# Changing a minibinder against bacterial catalase peroxidase

The target is a bacterial catalase peroxidase, with this sequence: MESFAFLEPVADGFRNYFKGPGSVPVEHLLVDKAQLLTLTAPEMTVLVGGLRVLGANAGGSRHGVFTDRPGVLTPDFFVNLLDMRTTWQPANGVYEGKDRQTGQQKWTATRVDLAFGSNAVLRALAEVYASADGQTKFVHDFVAAWTKVMNLDRYDLT

The starting binder has this sequence: SEEEEEREVAFLIKILEEIKKIAEEARKRGDEELMQIARERFKEVLARILEKYPESSPEVREKIGRELGELMRDFTQIVTEFAAARQQ

Structure prediction before any mutation:
Amino acid sequence: MESFAFLEPVADGFRNYFKGPGSVPVEHLLVDKAQLLTLTAPEMTVLVGGLRVLGANAGGSRHGVFTDRPGVLTPDFFVNLLDMRTTWQPANGVYEGKDRQTGQQKWTATRVDLAFGSNAVLRALAEVYASADGQTKFVHDFVAAWTKVMNLDRYDLT
Amino acid sequence: SEEEEEREVAFLIKILEEIKKIAEEARKRGDEELMQIARERFKEVLARILEKYPESSPEVREKIGRELGELMRDFTQIVTEFAAARQQ
């Protein structure tokens, strides 16, 4: 079963697709995988943001864990991804998020994580959950999407 | 009352903890029927907690976020490991 595997924050999350000229944009690969699991783009978005802050990444990876409260179900992923005080720079095969004023590194991210801040459709979804009144919607939408995946056991094998 | 709501939420969270233990046992045994029961029960109790979430105080909401976060992360790991074992 690989229901959550495509959400994992690996440095080369879709390695077979990033080699060579003409690589497919990561956000297109995410949408394609979501469709195979019958997930909508909003469901995929909330699952990525939620699983990151819960620390559900394989191997204990900290990529995309944009929160000072890991393990707590909050929309912090989206809030901190969209925080204008953070600049993102490629480094060591991933991206480093640094405070614009002090230069201190706060976060690391994969390209998959940053797609929610750069792709127009994914960013619009991220902005919903990052809004001042977005926490209750985030919690409900995450639990719903998570429950859907938990019950798609057989579809992951096809 | 707020005290009653907090006790009800705490009780439901304890039920989720027990369902997680049932899922752990199902994983150890390779018991697909027990795992399916655990997943369905987890979903049912989770839905009941979420019915109370919007009406809860900010303090109770934060406690729910911490408790559900830990439980959902752990349950995710259990189900993932169970699925990996079945592919053998």

All structures and outcomes here come from computational prediction, not measurement, and real binding may differ.

## 1. E40D and Q87E

The starting design is the first reference. Its Glu40, in helix 2, grazes the target's Asn151, while its Gln87, in helix 3, has no lasting contact. This mutant shortens the first and makes the second acidic.

It is expected to be a weaker binder and is set aside. Asp40 has no steady partner, Glu87 only brushes the target's Met1, and binder Arg73 loses its contact with target Gly55. These small shifts do not clearly explain the result.

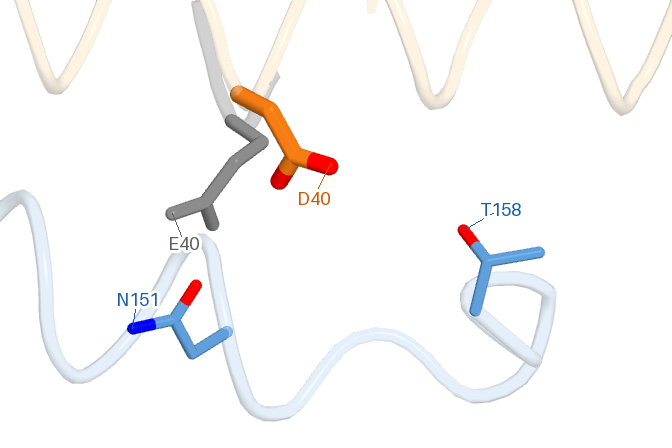
E40D near Asn151 and Thr158, with the old side chain in gray, the new one in orange and target residues in blue. Here and below, any dashes link polar atoms that lie close in one sampled model; the description keeps to bonds found in a majority of the models.

## 2. F42I and E62A

The binder's Phe42 rests against the target's Trp146, and its Glu62 forms a salt bridge with target Arg69. One becomes a branched isoleucine, the other a small alanine.

The modelled interaction gets much weaker, and the reference stands. The binder cannot be placed reliably, so there are no new contacts to read. Losing the charge pair is a plausible cause, but isoleucine may also fit poorly.

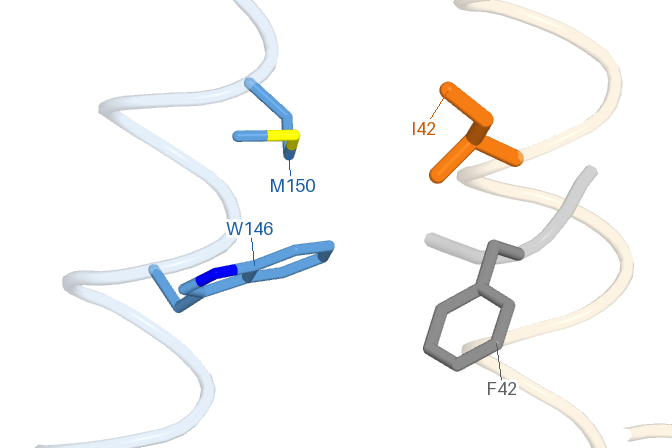
F42I beside the target's Trp146 and Met150.

## 3. K43N, E62S and V79P

In the reference, Lys43 lies against target Thr147, Glu62 pairs with target Arg69, and Val79 meets target Met150. They become asparagine, serine and proline.

A much weaker binder is expected, again with no trustworthy placement, and nothing is kept. Proline lacks the backbone NH that a helix uses for hydrogen bonding, so it may disrupt helix 3. This mutant also shares the loss of Glu62 with the previous one, which suggests, without proving, that the salt bridge matters.

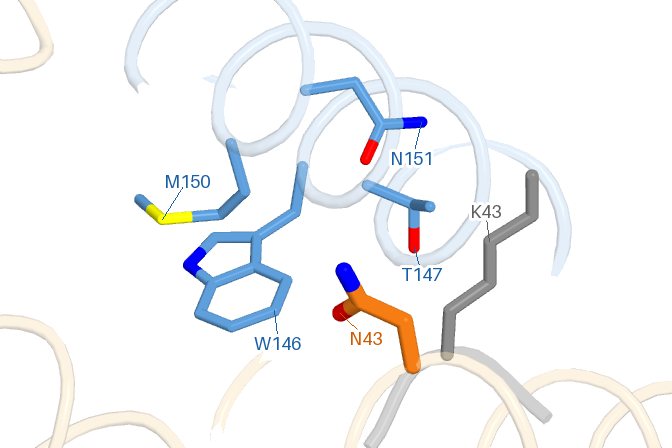
K43N with the target's Trp146, Thr147, Met150 and Asn151.

## 4. F42Y and R61S

Binder Phe42, next to target Trp146, gains a hydroxyl. Binder Arg61, which just reaches target Thr136, shrinks to serine.

The modelled interaction weakens, so the reference is unchanged. Tyr42 still meets Trp146, Ser61 hydrogen-bonds to Thr136, and binder Lys43 gains contact with target Met150 and a hydrogen bond to target Asn151. However, the target's His140 loses its hydrogen bond to the backbone of binder Leu50 and its contact with binder Pro54. The gains may not cover the losses, since a new hydrogen bond often merely replaces one made with water.

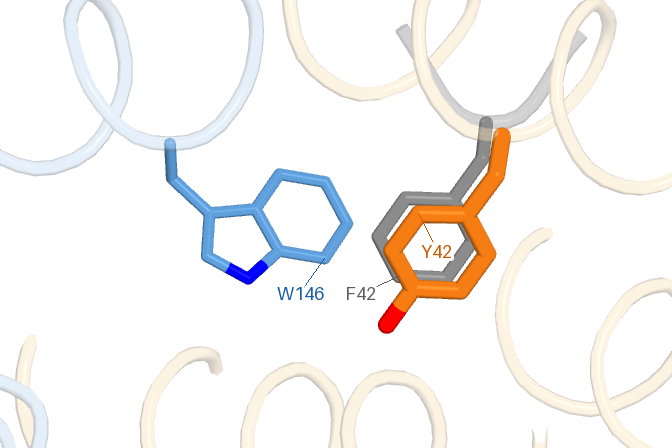
F42Y next to the target's Trp146.

## 5. K43A and L50E

Binder Lys43, which lies against target Thr147, is trimmed to alanine. Binder Leu50, which contacts target His140 and Val143 and makes a backbone hydrogen bond to that histidine, becomes glutamate.

This mutant is expected to be a stronger binder and becomes the reference, so both changes carry forward. Glu50 hydrogen-bonds to His140 and lies against the target's Val139, His140 and Val143. Ala43 hardly reaches Thr147, and binder Tyr53 and Pro54 no longer rest on His140.

Glutamate may suit this mixed patch, offering methylene groups to the valines and a polar tip to the histidine. The gain could equally come from removing the lysine, as neither change is tested alone.

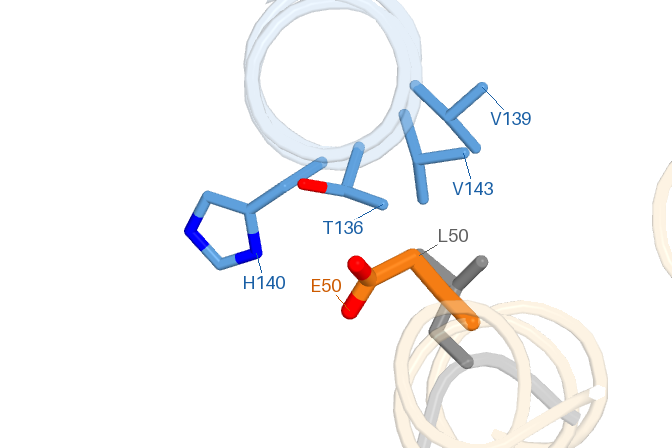
L50E among the target's Thr136, Val139, His140 and Val143.

## 6. E50D, R61K and F75Y

These three changes are conservative. In the new reference, Glu50 contacts the target's Val139, His140 and Val143, Arg61 skims its Thr136, and Phe75 leans on its Trp146.

The modelled interaction is about as strong as before, and the reference stays. Asp50 gives up Val139 but keeps Val143 and the hydrogen bond to His140. Lys61 hydrogen-bonds to Thr136, Tyr75 remains on Trp146, and binder Thr76 loses target Phe4. Similar side chains seem to do similar work here, although small gains and losses could be cancelling.

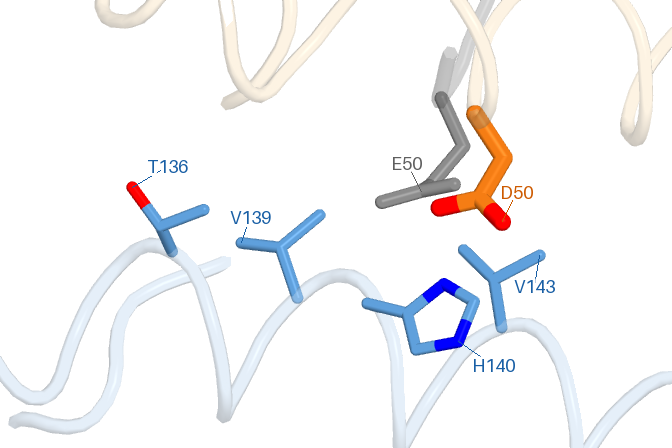
E50D with the target's Thr136, Val139, His140 and Val143.

## 7. F42G and E50D

Binder Glu50, at the patch around target His140, is shortened again. This time binder Phe42, which rests on target Trp146, loses its whole side chain.

Predicted binding is essentially unchanged, and the mutant is not adopted. Gly42 has no stable contact, while Asp50 holds His140 and target Val143. Binder Arg39 gains hydrogen bonds to the target backbone at Glu2 and Val149, binder Leu46 reaches target Thr147, and binder Tyr53 loses its hydrogen bond to target Gln135. The ring at position 42 appears dispensable in this setting, perhaps because the new contacts compensate.

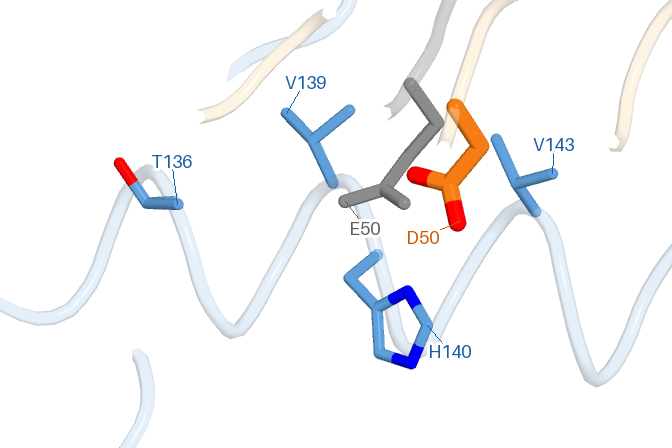
E50D facing the target's His140, with Thr136, Val139 and Val143 nearby.

## 8. L46M, P54V and R73A

In the reference, Leu46 sits against the target's Val143 and Trp146, Pro54 against its Thr136, and Arg73 against its Leu54 and Ala56. They become methionine, valine and alanine.

The result is expected to be a far weaker binder and is dropped. Met46 keeps only Val143, Val54 has no steady partner, and Ala73 scarcely reaches Leu54. Thinner packing at all three sites probably accounts for the loss, though the share of each is unknown.

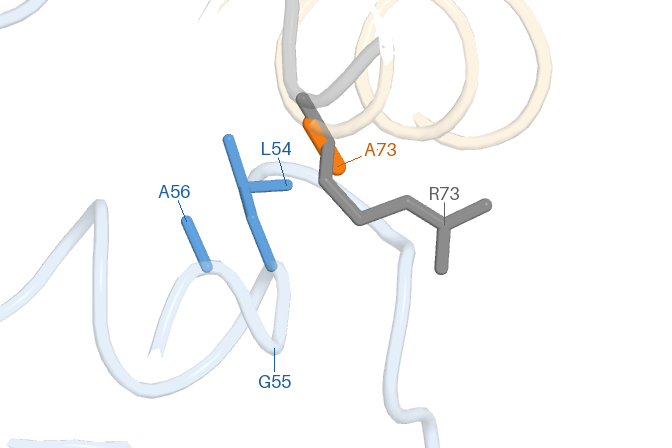
R73A beside the target's Leu54, Gly55 and Ala56.

## 9. E40L and R73K

In the current reference, Glu40 forms a salt bridge with target Arg154, and here it becomes leucine. Binder Arg73, on target Leu54 and Ala56, becomes lysine.

The modelled interaction holds roughly level, leaving the reference in place. Leu40 only brushes the target's Asn151 and Arg154, so this salt bridge seems expendable. Lys73 lies along target Leu54 and Gly55, suggesting that another long side chain can supply the packing that alanine cannot.

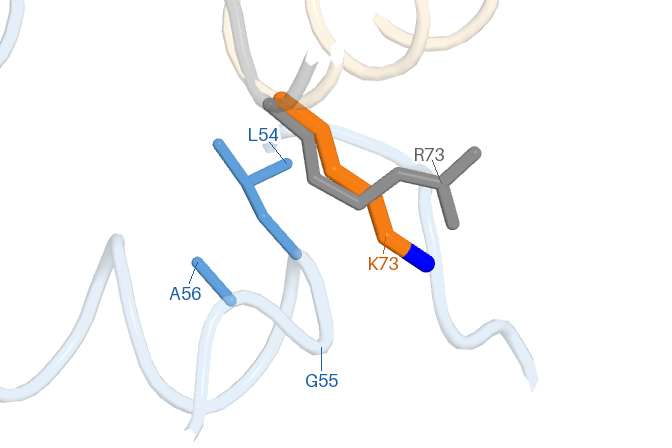
R73K beside the target's Leu54, Gly55 and Ala56.

## 10. R39Y and E40P

Two neighbours in binder helix 2 change to tyrosine and proline. In the reference, Arg39 makes only glancing contact with the target's Met150, Asp153 and Arg154, while Glu40 pairs with Arg154.

The modelled interaction becomes much weaker, and neither change is kept. Tyr39 does settle against Met150 and Arg154, and binder Gln36 gains a hydrogen bond to the Arg154 backbone, but Pro40 hardly meets that arginine. Since the leucine mutant loses the same salt bridge at little apparent cost, proline straining the helix is a likelier cause. Tyrosine may contribute too.

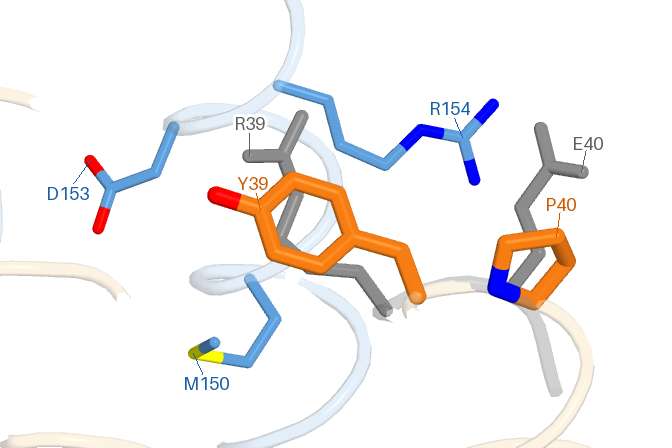
R39Y and E40P near the target's Met150, Asp153 and Arg154.

## 11. R66Q and M72W

Binder Arg66, which lies on target Val72, becomes glutamine. Binder Met72, nestled against the target's Phe142, Val143 and Trp146, becomes tryptophan.

This mutant is expected to bind much more weakly, so the reference remains. Trp72 keeps the methionine's partners and adds target Leu54 and Leu73, and binder Arg39 gains a salt bridge with target Asp153. But Gln66 only skims target Gly71 and Val72, and the backbone hydrogen bond between binder Gly65 and target Leu73 disappears. The bulky ring may wedge helix 3 away from this target loop, or the loop may need Arg66 for support.

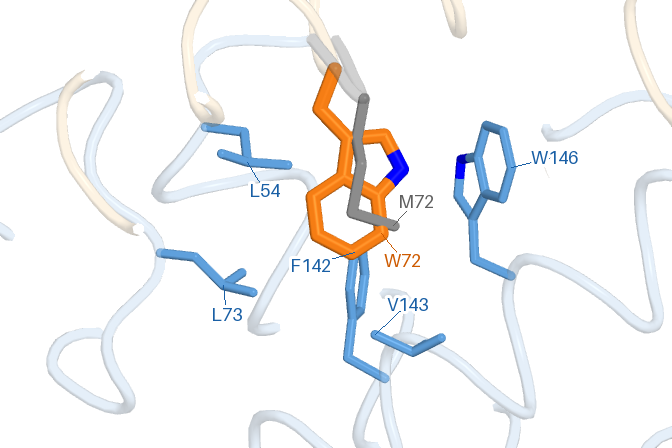
M72W among the target's Leu54, Leu73, Phe142, Val143 and Trp146.

## 12. E40F, E70P and F75W

The reference's Glu40 pairs with target Arg154, its Glu70 grazes target Gly71, and its Phe75 rests on target Trp146. They become phenylalanine, proline and tryptophan.

Predicted binding falls sharply, and the changes are discarded. Phe40 has only slight contact with Arg154, as Pro70 does with Gly71. Trp75 covers both Trp146 and target Met150, while binder Thr76 loses target Phe4. A proline within helix 3 is a reasonable suspect, though neither new aromatic side chain can be cleared.

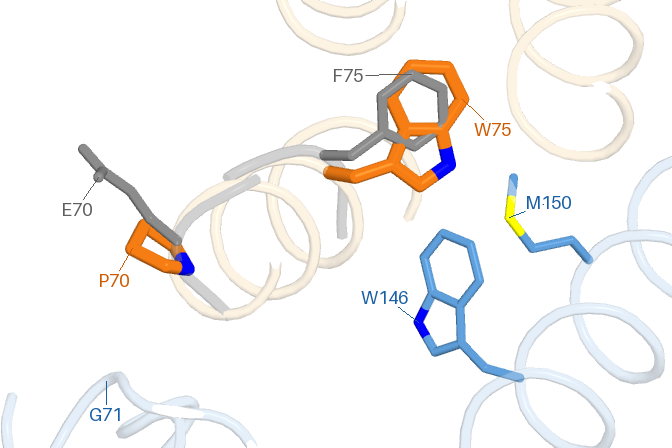
F75W and E70P with the target's Gly71, Trp146 and Met150.

## 13. L46W, E50L and R66L

Binder Leu46, on target Val143 and Trp146, grows to tryptophan. Leucine replaces both binder Glu50, which hydrogen-bonds to target His140, and binder Arg66, which contacts target Val72.

A far weaker binder is expected, and the reference is retained. No dependable bound arrangement emerges, so contacts cannot explain the result. Tryptophan may be too large for the space that Leu46 fills, but the mutant also undoes an adopted change and removes Arg66.

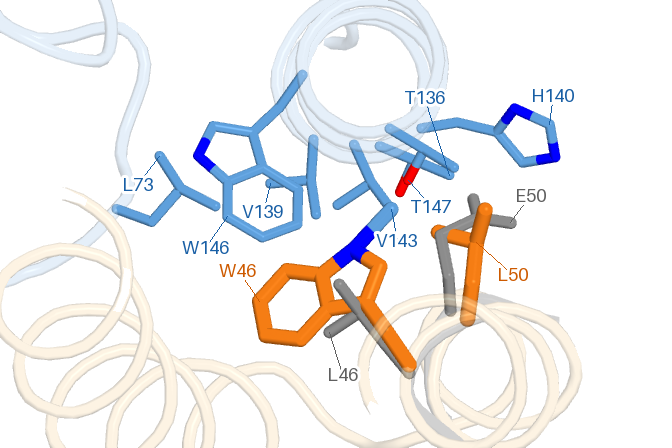
E50L and L46W with target residues including Val139, His140, Val143 and Trp146.

## 14. A10E, R39K and G65I

Binder Ala10, in helix 1 and without a steady target partner, becomes glutamate. Binder Arg39, loosely touching target Met150, Asp153 and Arg154, becomes lysine. Binder Gly65, whose backbone hydrogen-bonds to that of target Leu73, becomes isoleucine.

The modelled interaction gets stronger, and all three changes enter the new reference. Ile65 preserves the backbone bond and adds side-chain contact with the target's Val72 and Leu73. Glu10 has no lasting contact, and Lys39 only brushes Met150 and Asp153. The added hydrophobic packing is the likeliest source of the gain, and replacing glycine may also steady the helix, but G65I is not tested alone.

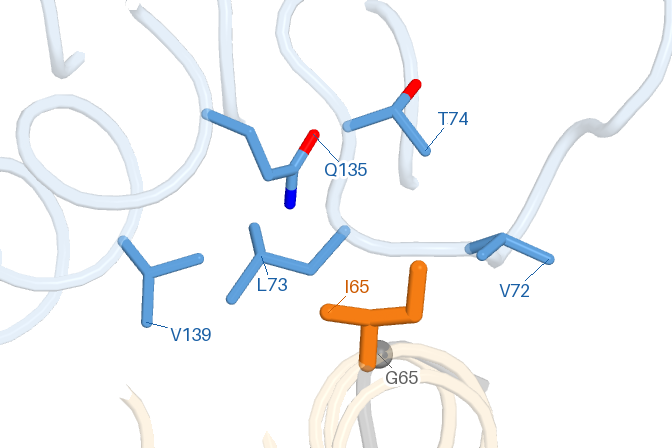
G65I with the target's Val72, Leu73, Thr74, Gln135 and Val139.

## 15. Q36R, E50V and Q87N

In this reference, Gln36 lies against target Arg154, Glu50 occupies the patch around target His140, and Gln87 just reaches target Glu2. They become arginine, valine and asparagine.

The mutant is expected to bind about equally well and does not replace the reference. Arg36 has no steady partner, Asn87 still grazes Glu2, and binder Tyr53 loses its hydrogen bond to target Gln135. Val50 contacts His140 and target Val143 without a hydrogen bond, which suggests that the bond made by Glu50 is not essential.

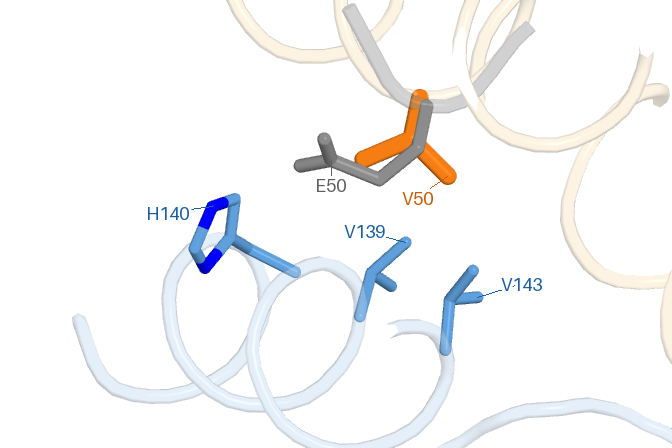
E50V beside the target's Val139, His140 and Val143.

## The final design and what the target wants

The best design is mutant 14, which carries A10E, R39K, K43A, L50E and G65I. It is expected to be a much stronger binder than the starting design, and its interface is predicted with confidence.

Its sequence is: SEEEEEREVEFLIKILEEIKKIAEEARKRGDEELMQIAKERFAEVLARIEEKYPESSPEVREKIIRELGELMRDFTQIVTEFAAARQQ

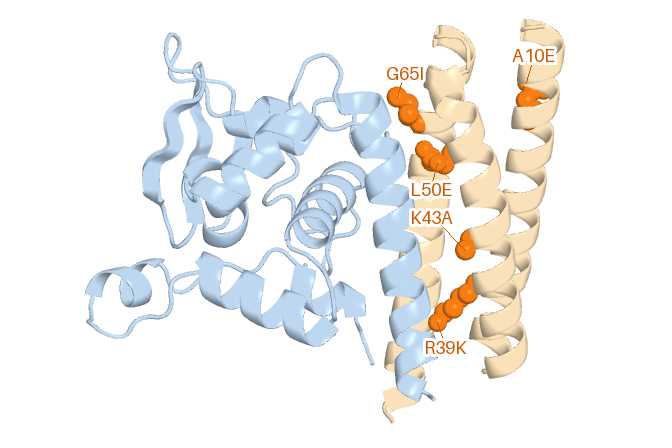
The final complex, with the target in pale blue, the binder in pale orange and side chains that differ from the start as orange spheres.

The predictions favor a hydrophobic face on binder helices 2 and 3. Its Leu46, Met72, Phe75 and Val79 together cover the target's Phe142, Val143, Trp146 and Met150, while its Thr76 hydrogen-bonds to Trp146. Along the target loop from Arg69 to Leu73, they favor an acidic binder residue at 62, a hydrophobic one at 65 that keeps the backbone hydrogen bond, and retaining arginine at 66.

Binder position 50 accepts glutamate, aspartate or valine against target His140 and Val143, in each case alongside alanine at 43. Binder position 73 appears to need a long side chain, arginine or lysine, to lie against target Leu54. The binder's ring at 42 and salt bridge at 40 seem optional.

The predictions disfavor prolines within the binder's contact helices, tryptophan at 46, 72 or 75, and removal of Glu62. Each of these appears only together with other changes, so the warnings are inferences. Overall, the predictions favor adding packing where there is room for it while leaving the helices and existing backbone pairing intact.